# Designing a nanobody against a YCII-related domain-containing protein

Target, a YCII-related domain-containing protein from Bacteroidota: MKAVVFYEHADAPMEKFMEVFPKHEIFEADFIKSGKVLGSGAFSNPGEGVMAIFVNKEAAEEFVKGDPFVLAGLVAKVTVREWDDELM

Starting nanobody, numbered sequentially along the chain: EVQLVESGGGVVQPGGSLRLSCAASGFTISDYPMYWYRQAAGIERELIASIFDDGGTKYVDSVKGRFTISRDNSENTMYLQMNSLRAEDTGLYYCAAGNPNRSLLSSSSVYWGQGTLVTVSS

Structure prediction before any mutation:
Amino acid sequence: MKAVVFYEHADAPMEKFMEVFPKHEIFEADFIKSGKVLGSGAFSNPGEGVMAIFVNKEAAEEFVKGDPFVLAGLVAKVTVREWDDELM
Amino acid sequence: EVQLVESGGGVVQPGGSLRLSCAASGFTISDYPMYWYRQAAGIERELIASIFDDGGTKYVDSVKGRFTISRDNSENTMYLQMNSLRAEDTGLYYCAAGNPNRSLLSSSSVYWGQGTLVTVSS
């Protein structure tokens, strides 16, 4: 069963996000390369955050635990939900 | 189309100077905070200098006093003046712009240039 992760960003200066961003990119790239993440992106409205789709809940929880944005306190809320994808 | 194009990189001896340019198109640079990053081989990009909407600047300690970020709004161009260059300054230099009205947790909210190579050889 796939898992979906939602992030809502913290109220922090843009510079803090820009400082951490390169570390997050490398971290995410490793998950993409290993096939653990299936999709990732931002919602179109400001403040709605981002979501990503993982192959399973274990991969999603591993990602959240190690994500440089989470470790730096730049994510105010994390929601993880298992998702029964009926089209794939 | 938003585009950032870096130029001014090259080969220089230790103690030398270079001035990098970041020409922007598709947006007005005075509307956005702008940034310089550098990337040494085998590591992630490092944010080294920032210029904010109000003209304020910030630098990491390793470049403070040697590098100066600036911009010319009439030319829609940002600059990085690099003085007293050291071997550890060698790398690709990127300019970036972030949109404060978009989620910064996504790479799609940051515009990057292609980079310009700076080599400081002893």
């Amino acid at each position: 069963m796939k898992a979906v992760v939602f992030y809502e960003h913290a109220d922090a200066p843009m510079e803090k996000f820009m400082e951490v961003f390169p570390k997050h990119e490398i971290f995410e790239a490793d998950f993409i390369k290993s096939g653990k993440v299936l999709g990732s992106g931002a919602f179109s409205n400001p403040g709605e955050g981002v979501m990503a789709i993982f192959v399973n809940k274990e991969a999603a929880e591993e990602f959240v635990k190690g994500d440089p944005f989470v470790l730096a306190g730049l994510v105010a809320k994390v929601t993880v939900r298992e998702w029964d994808d009926e089209l794939m | 189309e938003v585009q950032l194009v870096e130029s001014g990189g090259g080969v220089v001896q230790p103690g030398g100077s270079l001035r990098l340019s970041c020409a922007a198109s598709g947006f007005t640079i005075s509307d956005y905070p702008m940034y310089w990053y550098r990337q040494a081989a085998g590591i992630e990009r490092e944010l080294i200098a920032s210029i904010f909407d109000d003209g304020g600047t910030k630098y990491v300690d390793s470049v403070k006093g040697r590098f100066t970020i600036s911009r010319d709004n009439s030319e829609n161009t940002m600059y990085l003046q690099m003085n007293s260059l050291r071997a550890e300054d060698t790398g690709l230099y990127y300019c970036a712009a972030g949109n404060p009205n978009r989620s910064l947790l996504s790479s799609s909210s940051v515009y990057w240039g292609q980079g310009t190579l700076v080599t400081v050889s002893s």

All structures and outcomes here are computed predictions, and none has been measured in the laboratory.

## CDR3 and the neighbouring binding surface

What do N101S and L105Y do in the binder's CDR3 loop? N101 grazes target P46, while L105 sits in a pocket of target Y7, H9, F17, V50, F69 and V75.

The mutant shows a predicted loss. Y105 keeps those neighbours and hydrogen-bonds to the backbone of target E8, A10 and L74, so contacts alone do not explain the result.

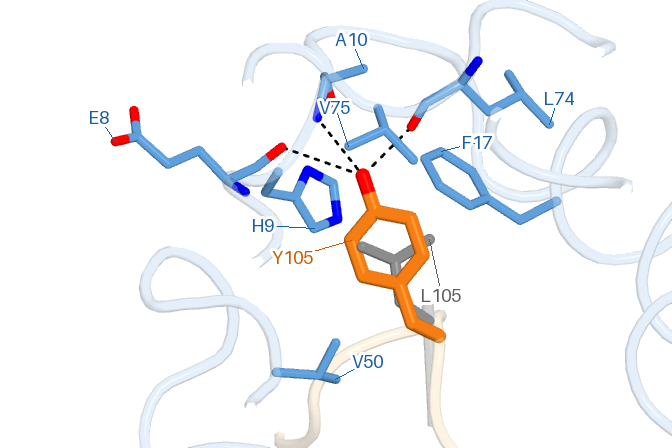
L105Y among target H9, F17 and L74, with the old side chain gray, the new one orange and target residues blue. Here and below, any dashes link polar atoms that lie close in one sampled model; the description keeps to bonds found in a majority of the models.

How do S103K and S107Y fare? These CDR3 serines rest against target G49 and F21, respectively.

A loss is predicted. The model finds no reliable binding arrangement, perhaps because one or both larger side chains crowd the loop.

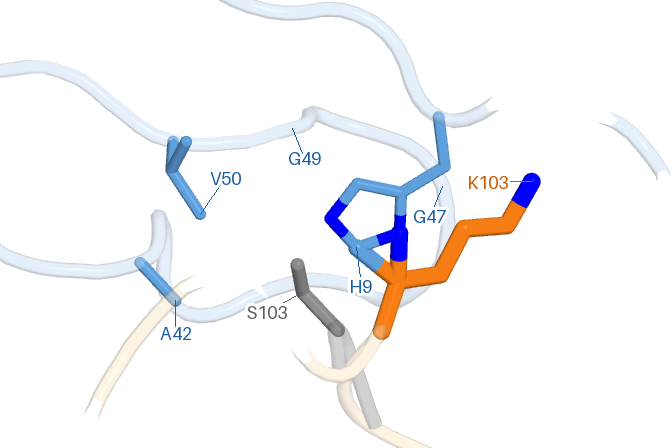
S103K near target A42, G49 and V50.

What follows from P100M and L105V? In CDR3, P100 touches target M14 and L105 occupies the pocket.

The result is a predicted loss. M100 still meets M14, but V105 no longer reaches target H9, F17 or V75. The shorter valine probably leaves the pocket underfilled.

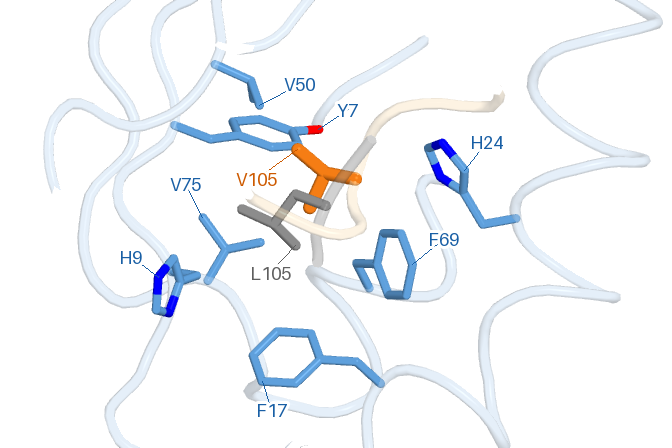
L105V among target Y7, H9, F17 and V75.

What about Y35N in CDR1 with F52Y in CDR2? Y35 lies against target M18, and F52 against target E15.

Together they bring a large predicted loss, and the binder cannot be placed with confidence. A small, polar asparagine may be a poor replacement for a ring covering methionine.

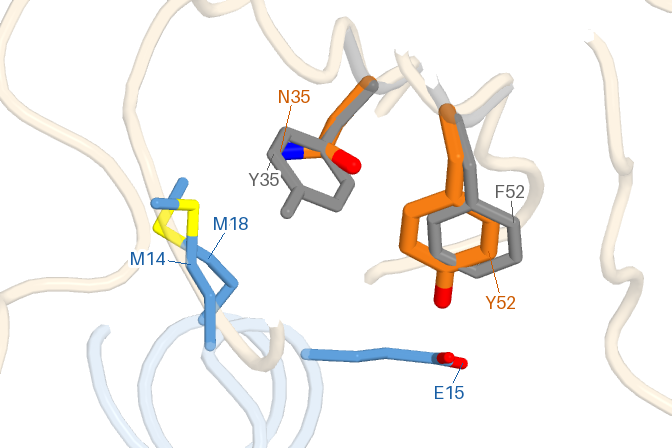
Y35N and F52Y overlaid on the earlier pose, beside target M14, E15 and M18.

## CDR3 around target F17 and V50

How does the loop respond to S103G and L105D? S103 contacts target G49, and L105 fills the largely hydrophobic pocket.

The predicted loss is large, with no dependable pose. Burying aspartate's charge is probably costly, and glycine may also loosen the loop.

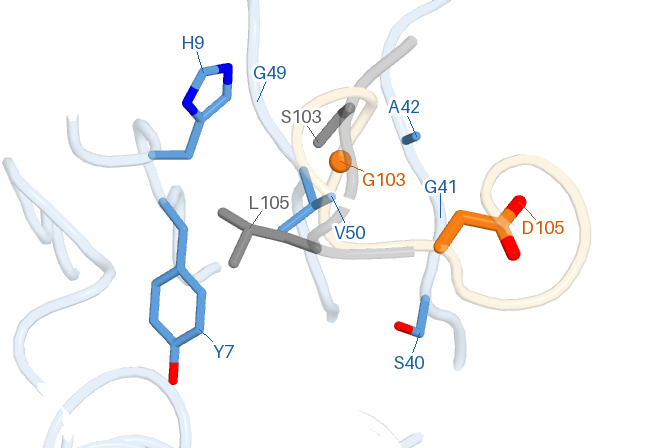
L105D and S103G overlaid on the earlier pose, near target Y7, G49 and V50.

What happens with S103I and V110F? S103 borders target G49, while V110 leans on target M18 and F21.

This mutant gives a predicted loss, and its placement is uncertain. Phenylalanine may be too bulky against the target helix, though isoleucine could equally be responsible.

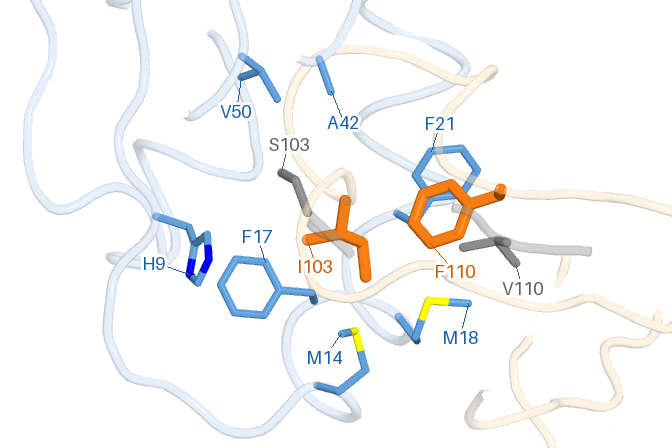
S103I and V110F with target M18, F21, A42 and V50.

Where do N101I, L105Y and S107R lead? N101 skims target P46, L105 sits in the pocket, and S107 meets target F21.

They lead to a large predicted loss. No trustworthy complex emerges, so crowding by tyrosine and arginine is only a possible explanation.

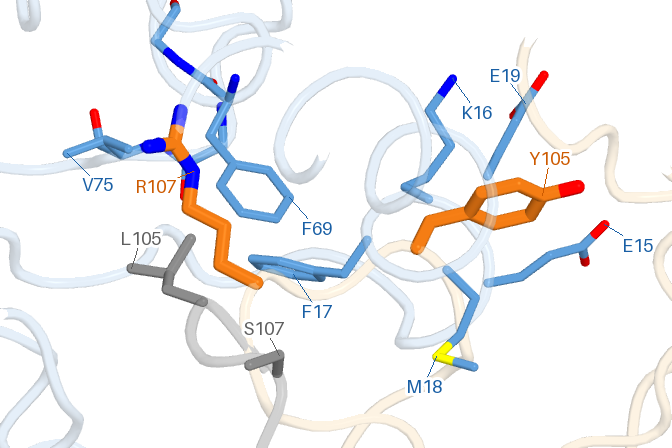
L105Y and S107R overlaid on the earlier pose, with target F17, M18, F69 and V75.

What comes of G98L and L104I? G98 only brushes target M14, and L104 nestles against target M14 and F17.

A predicted gain makes this the best design so far, and both substitutions carry forward. L98 covers target M14 and M18, while I104 adds target H9. Binder W112 gains a hydrogen bond to target E25, although binder Y37, F52 and S107 lose some packing. Better burial of the methionines may help, but neither substitution is tested alone.

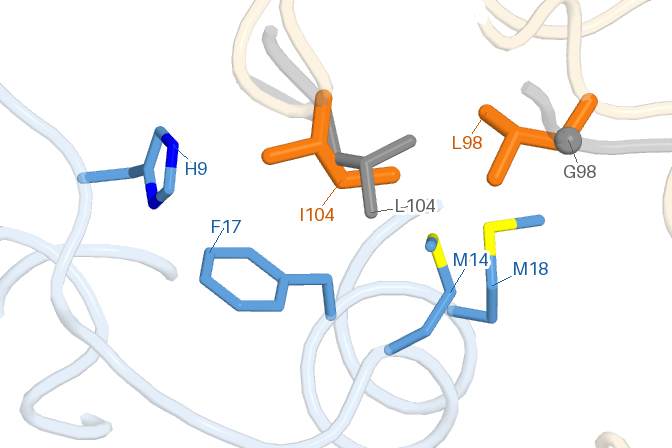
G98L and L104I against target H9, M14, F17 and M18.

How do L105F and V110I compare with that design? L105 holds the pocket, and V110 touches target M18 and F21.

They produce a predicted loss. Both new residues keep the old partners, and F105 adds target E8, but binder I104 parts from target H9. The rigid ring may displace its neighbour in the loop.

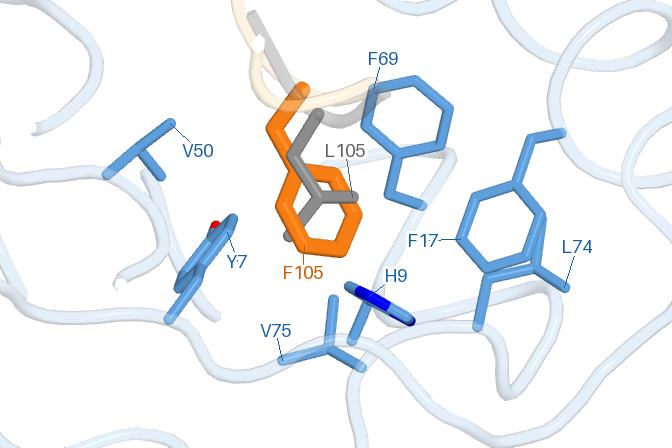
L105F among target Y7, H9, F17 and F69.

## CDR2 and the target loop at G49

What is the effect of T57I and S103D? T57, in CDR2, has no lasting target contact, and S103 now only skims target A42, P46, G49 and V50.

The effect is a predicted gain, and both join the best design so far. D103 hydrogen-bonds to the backbone of target G49 and presses against G49 and V50. Carboxylates readily accept bonds from backbone NH groups, and I57 still makes no steady contact, so aspartate is the likelier contributor.

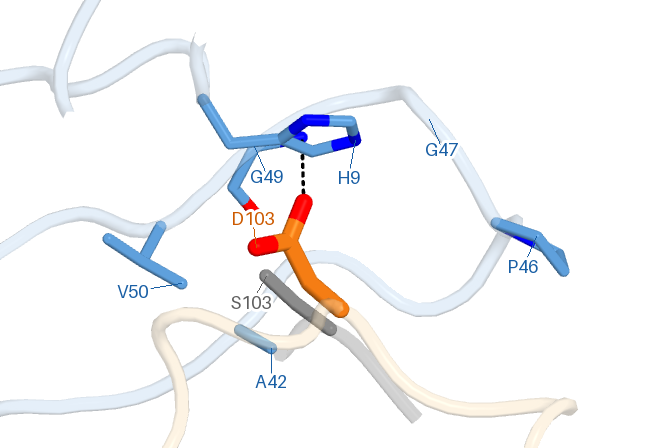
S103D beside target P46, G49 and V50.

What if K58R accompanies D103I? K58, in CDR2, lightly touches target E15, while D103 bonds to target G49.

A large loss is predicted. R58 remains marginal, I103 finds no stable partner, and the binder shifts, separating L105 from target H9 and V75. Isoleucine's side chain cannot hydrogen-bond, which probably removes an anchor.

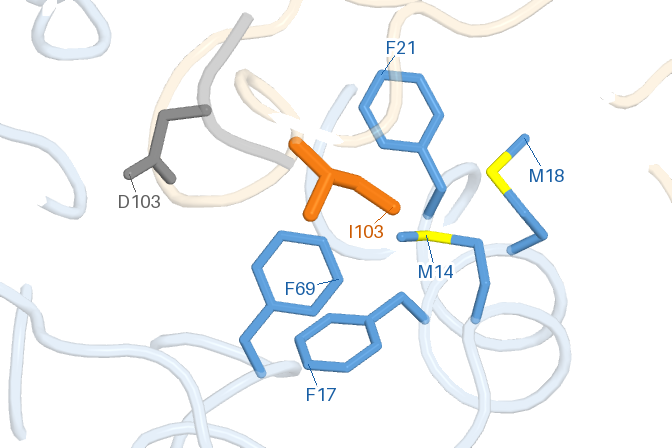
D103I, with the old binder overlaid on the new pose, and target M14, F17, M18 and F21.

How do F52Y, L98Y and D103E work together? F52 lies against target E15 in the best design so far, L98 covers target M14 and M18, and D103 bonds to target G49.

They yield a predicted gain, and all are kept. Y52 hydrogen-bonds to E15, and both new tyrosines touch M14, although Y98 gives up M18 and binder P33 leaves M14. E103 bonds to the backbone of target G47 and G49 and adds packing against target A42. Glutamate's reach and the Y52 hydroxyl may both help, which suggests that Y35N drove the earlier loss involving F52Y.

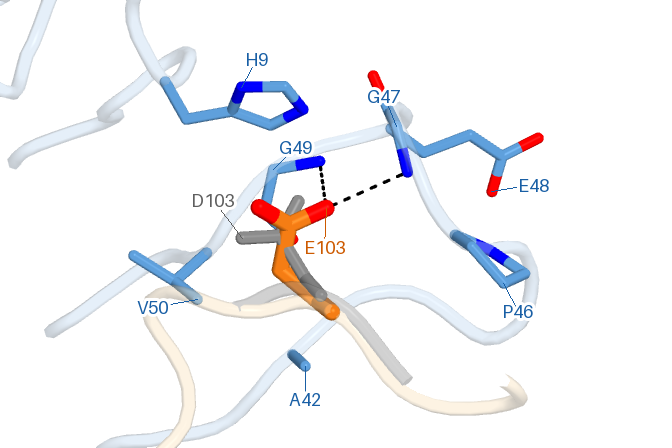
D103E beside target A42, G47, G49 and V50.

## The pocket and its rim

What do Y52S, E103R and S106G change? Y52 engages target M14 and E15, E103 holds the target's G49 loop, and S106 grazes target F21, A42 and V50.

The mutant suffers a large predicted loss. The pose shifts, S52 loses steady contact, and R103 moves to target H9 and F17. Arginine cannot accept hydrogen bonds as glutamate does, and a new salt bridge from binder K58 to target E15 apparently fails to compensate.

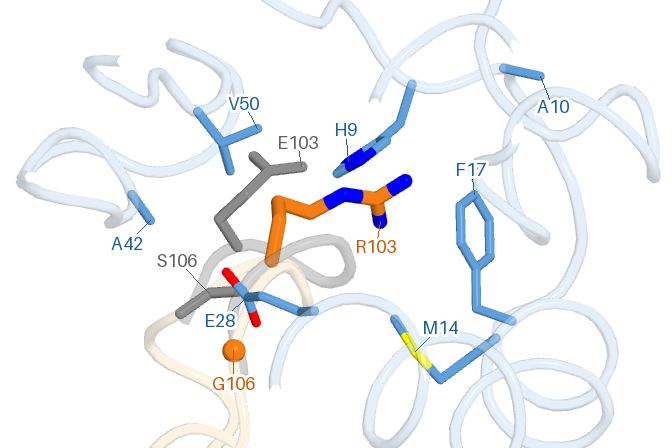
E103R and S106G with target H9, F17, E28 and A42.

How does the interface take L105E and S107Y? L105 fills the pocket, and S107 now hydrogen-bonds to target E28.

The pair gives a predicted loss. E105 loses target Y7, F17 and V75, while Y107 trades the hydrogen bond for packing against target E28 and I32. Binder E103 also loses its bond to target G49. A charge in the pocket may unsettle the loop.

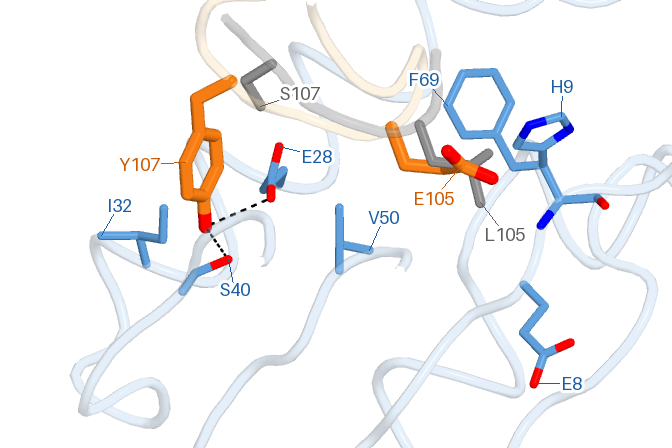
L105E and S107Y near target H9, E28, I32 and F69.

What results from Y98V and I104F? Y98 touches target M14, and I104 sits against target H9, M14 and F17.

Here the prediction is a loss. V98 reaches both target M14 and M18, but F104 loses H9 and binder L105 loses target V75. The ring may fit the rim less well than isoleucine.

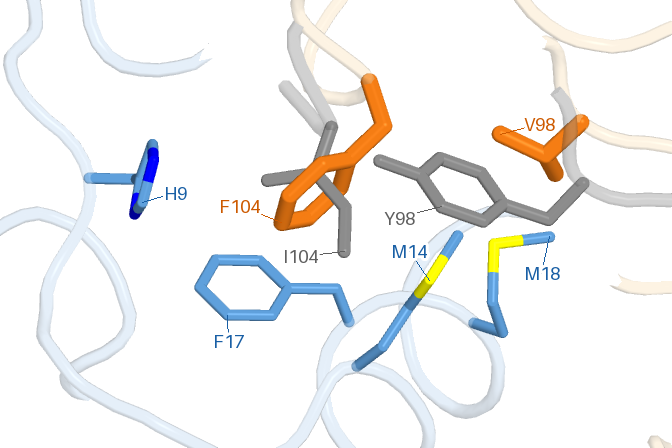
I104F and Y98V beside target H9, M14, F17 and M18.

What about R102Y, E103I and I104F? R102 brushes target P46, E103 bonds to target G47 and G49, and I104 contacts target H9, M14 and F17.

These cause a large predicted loss. Y102 has no steady partner, I103 meets only target P46, and F104 turns to target H9 and V50. Binder L105 loses target Y7 and H9, suggesting that the lost bonds and added bulk disturb its seating.

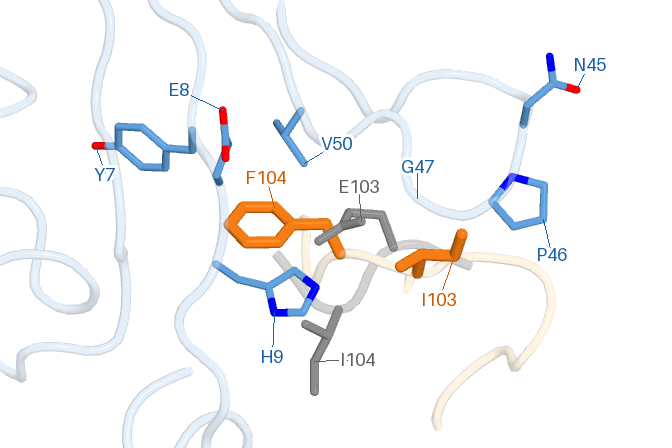
E103I and I104F near target H9, P46 and V50.

## What the target wants from a binder

The best design overall carries F52Y, T57I, G98Y, S103E and L104I. It shows a large predicted gain over the start, with a confidently modelled interface.

Final sequence: EVQLVESGGGVVQPGGSLRLSCAASGFTISDYPMYWYRQAAGIERELIASIYDDGGIKYVDSVKGRFTISRDNSENTMYLQMNSLRAEDTGLYYCAAYNPNREILSSSSVYWGQGTLVTVSS

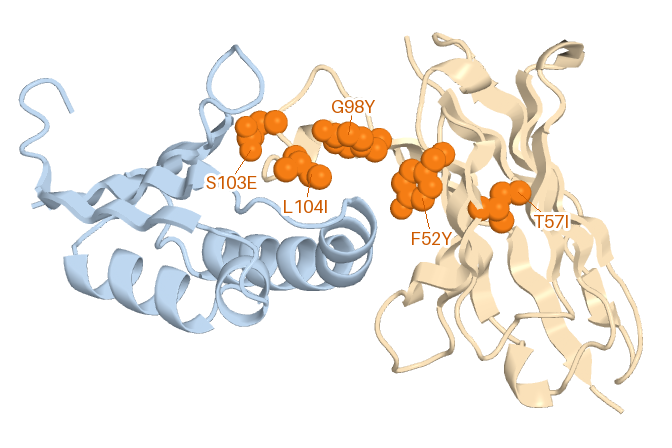
The final complex, with the target pale blue, the binder pale orange and side chains that differ from the start as orange spheres.

The predictions favor leucine at binder position 105, in the pocket around target F17, V50 and F69. At 103 they favor an acidic side chain that bonds to the backbone around target G49. They also favor isoleucine at 104, a sizeable side chain at 98 over target M14, and tyrosine at 52 bonding to target E15. I57 has no evident interface role.

Around these, the modelled interface uses binder Y35, Y37, L47 and V110 against target M18. Binder E44, S107 and W112 make polar contacts with target K23, E28 and E25, respectively.

The predictions argue against smaller, aromatic or acidic residues at 105, basic residues or isoleucine at 103, phenylalanine at 104, added bulk at 107 or 110, and asparagine at 35. Because every mutant combines substitutions, each of these preferences remains an inference.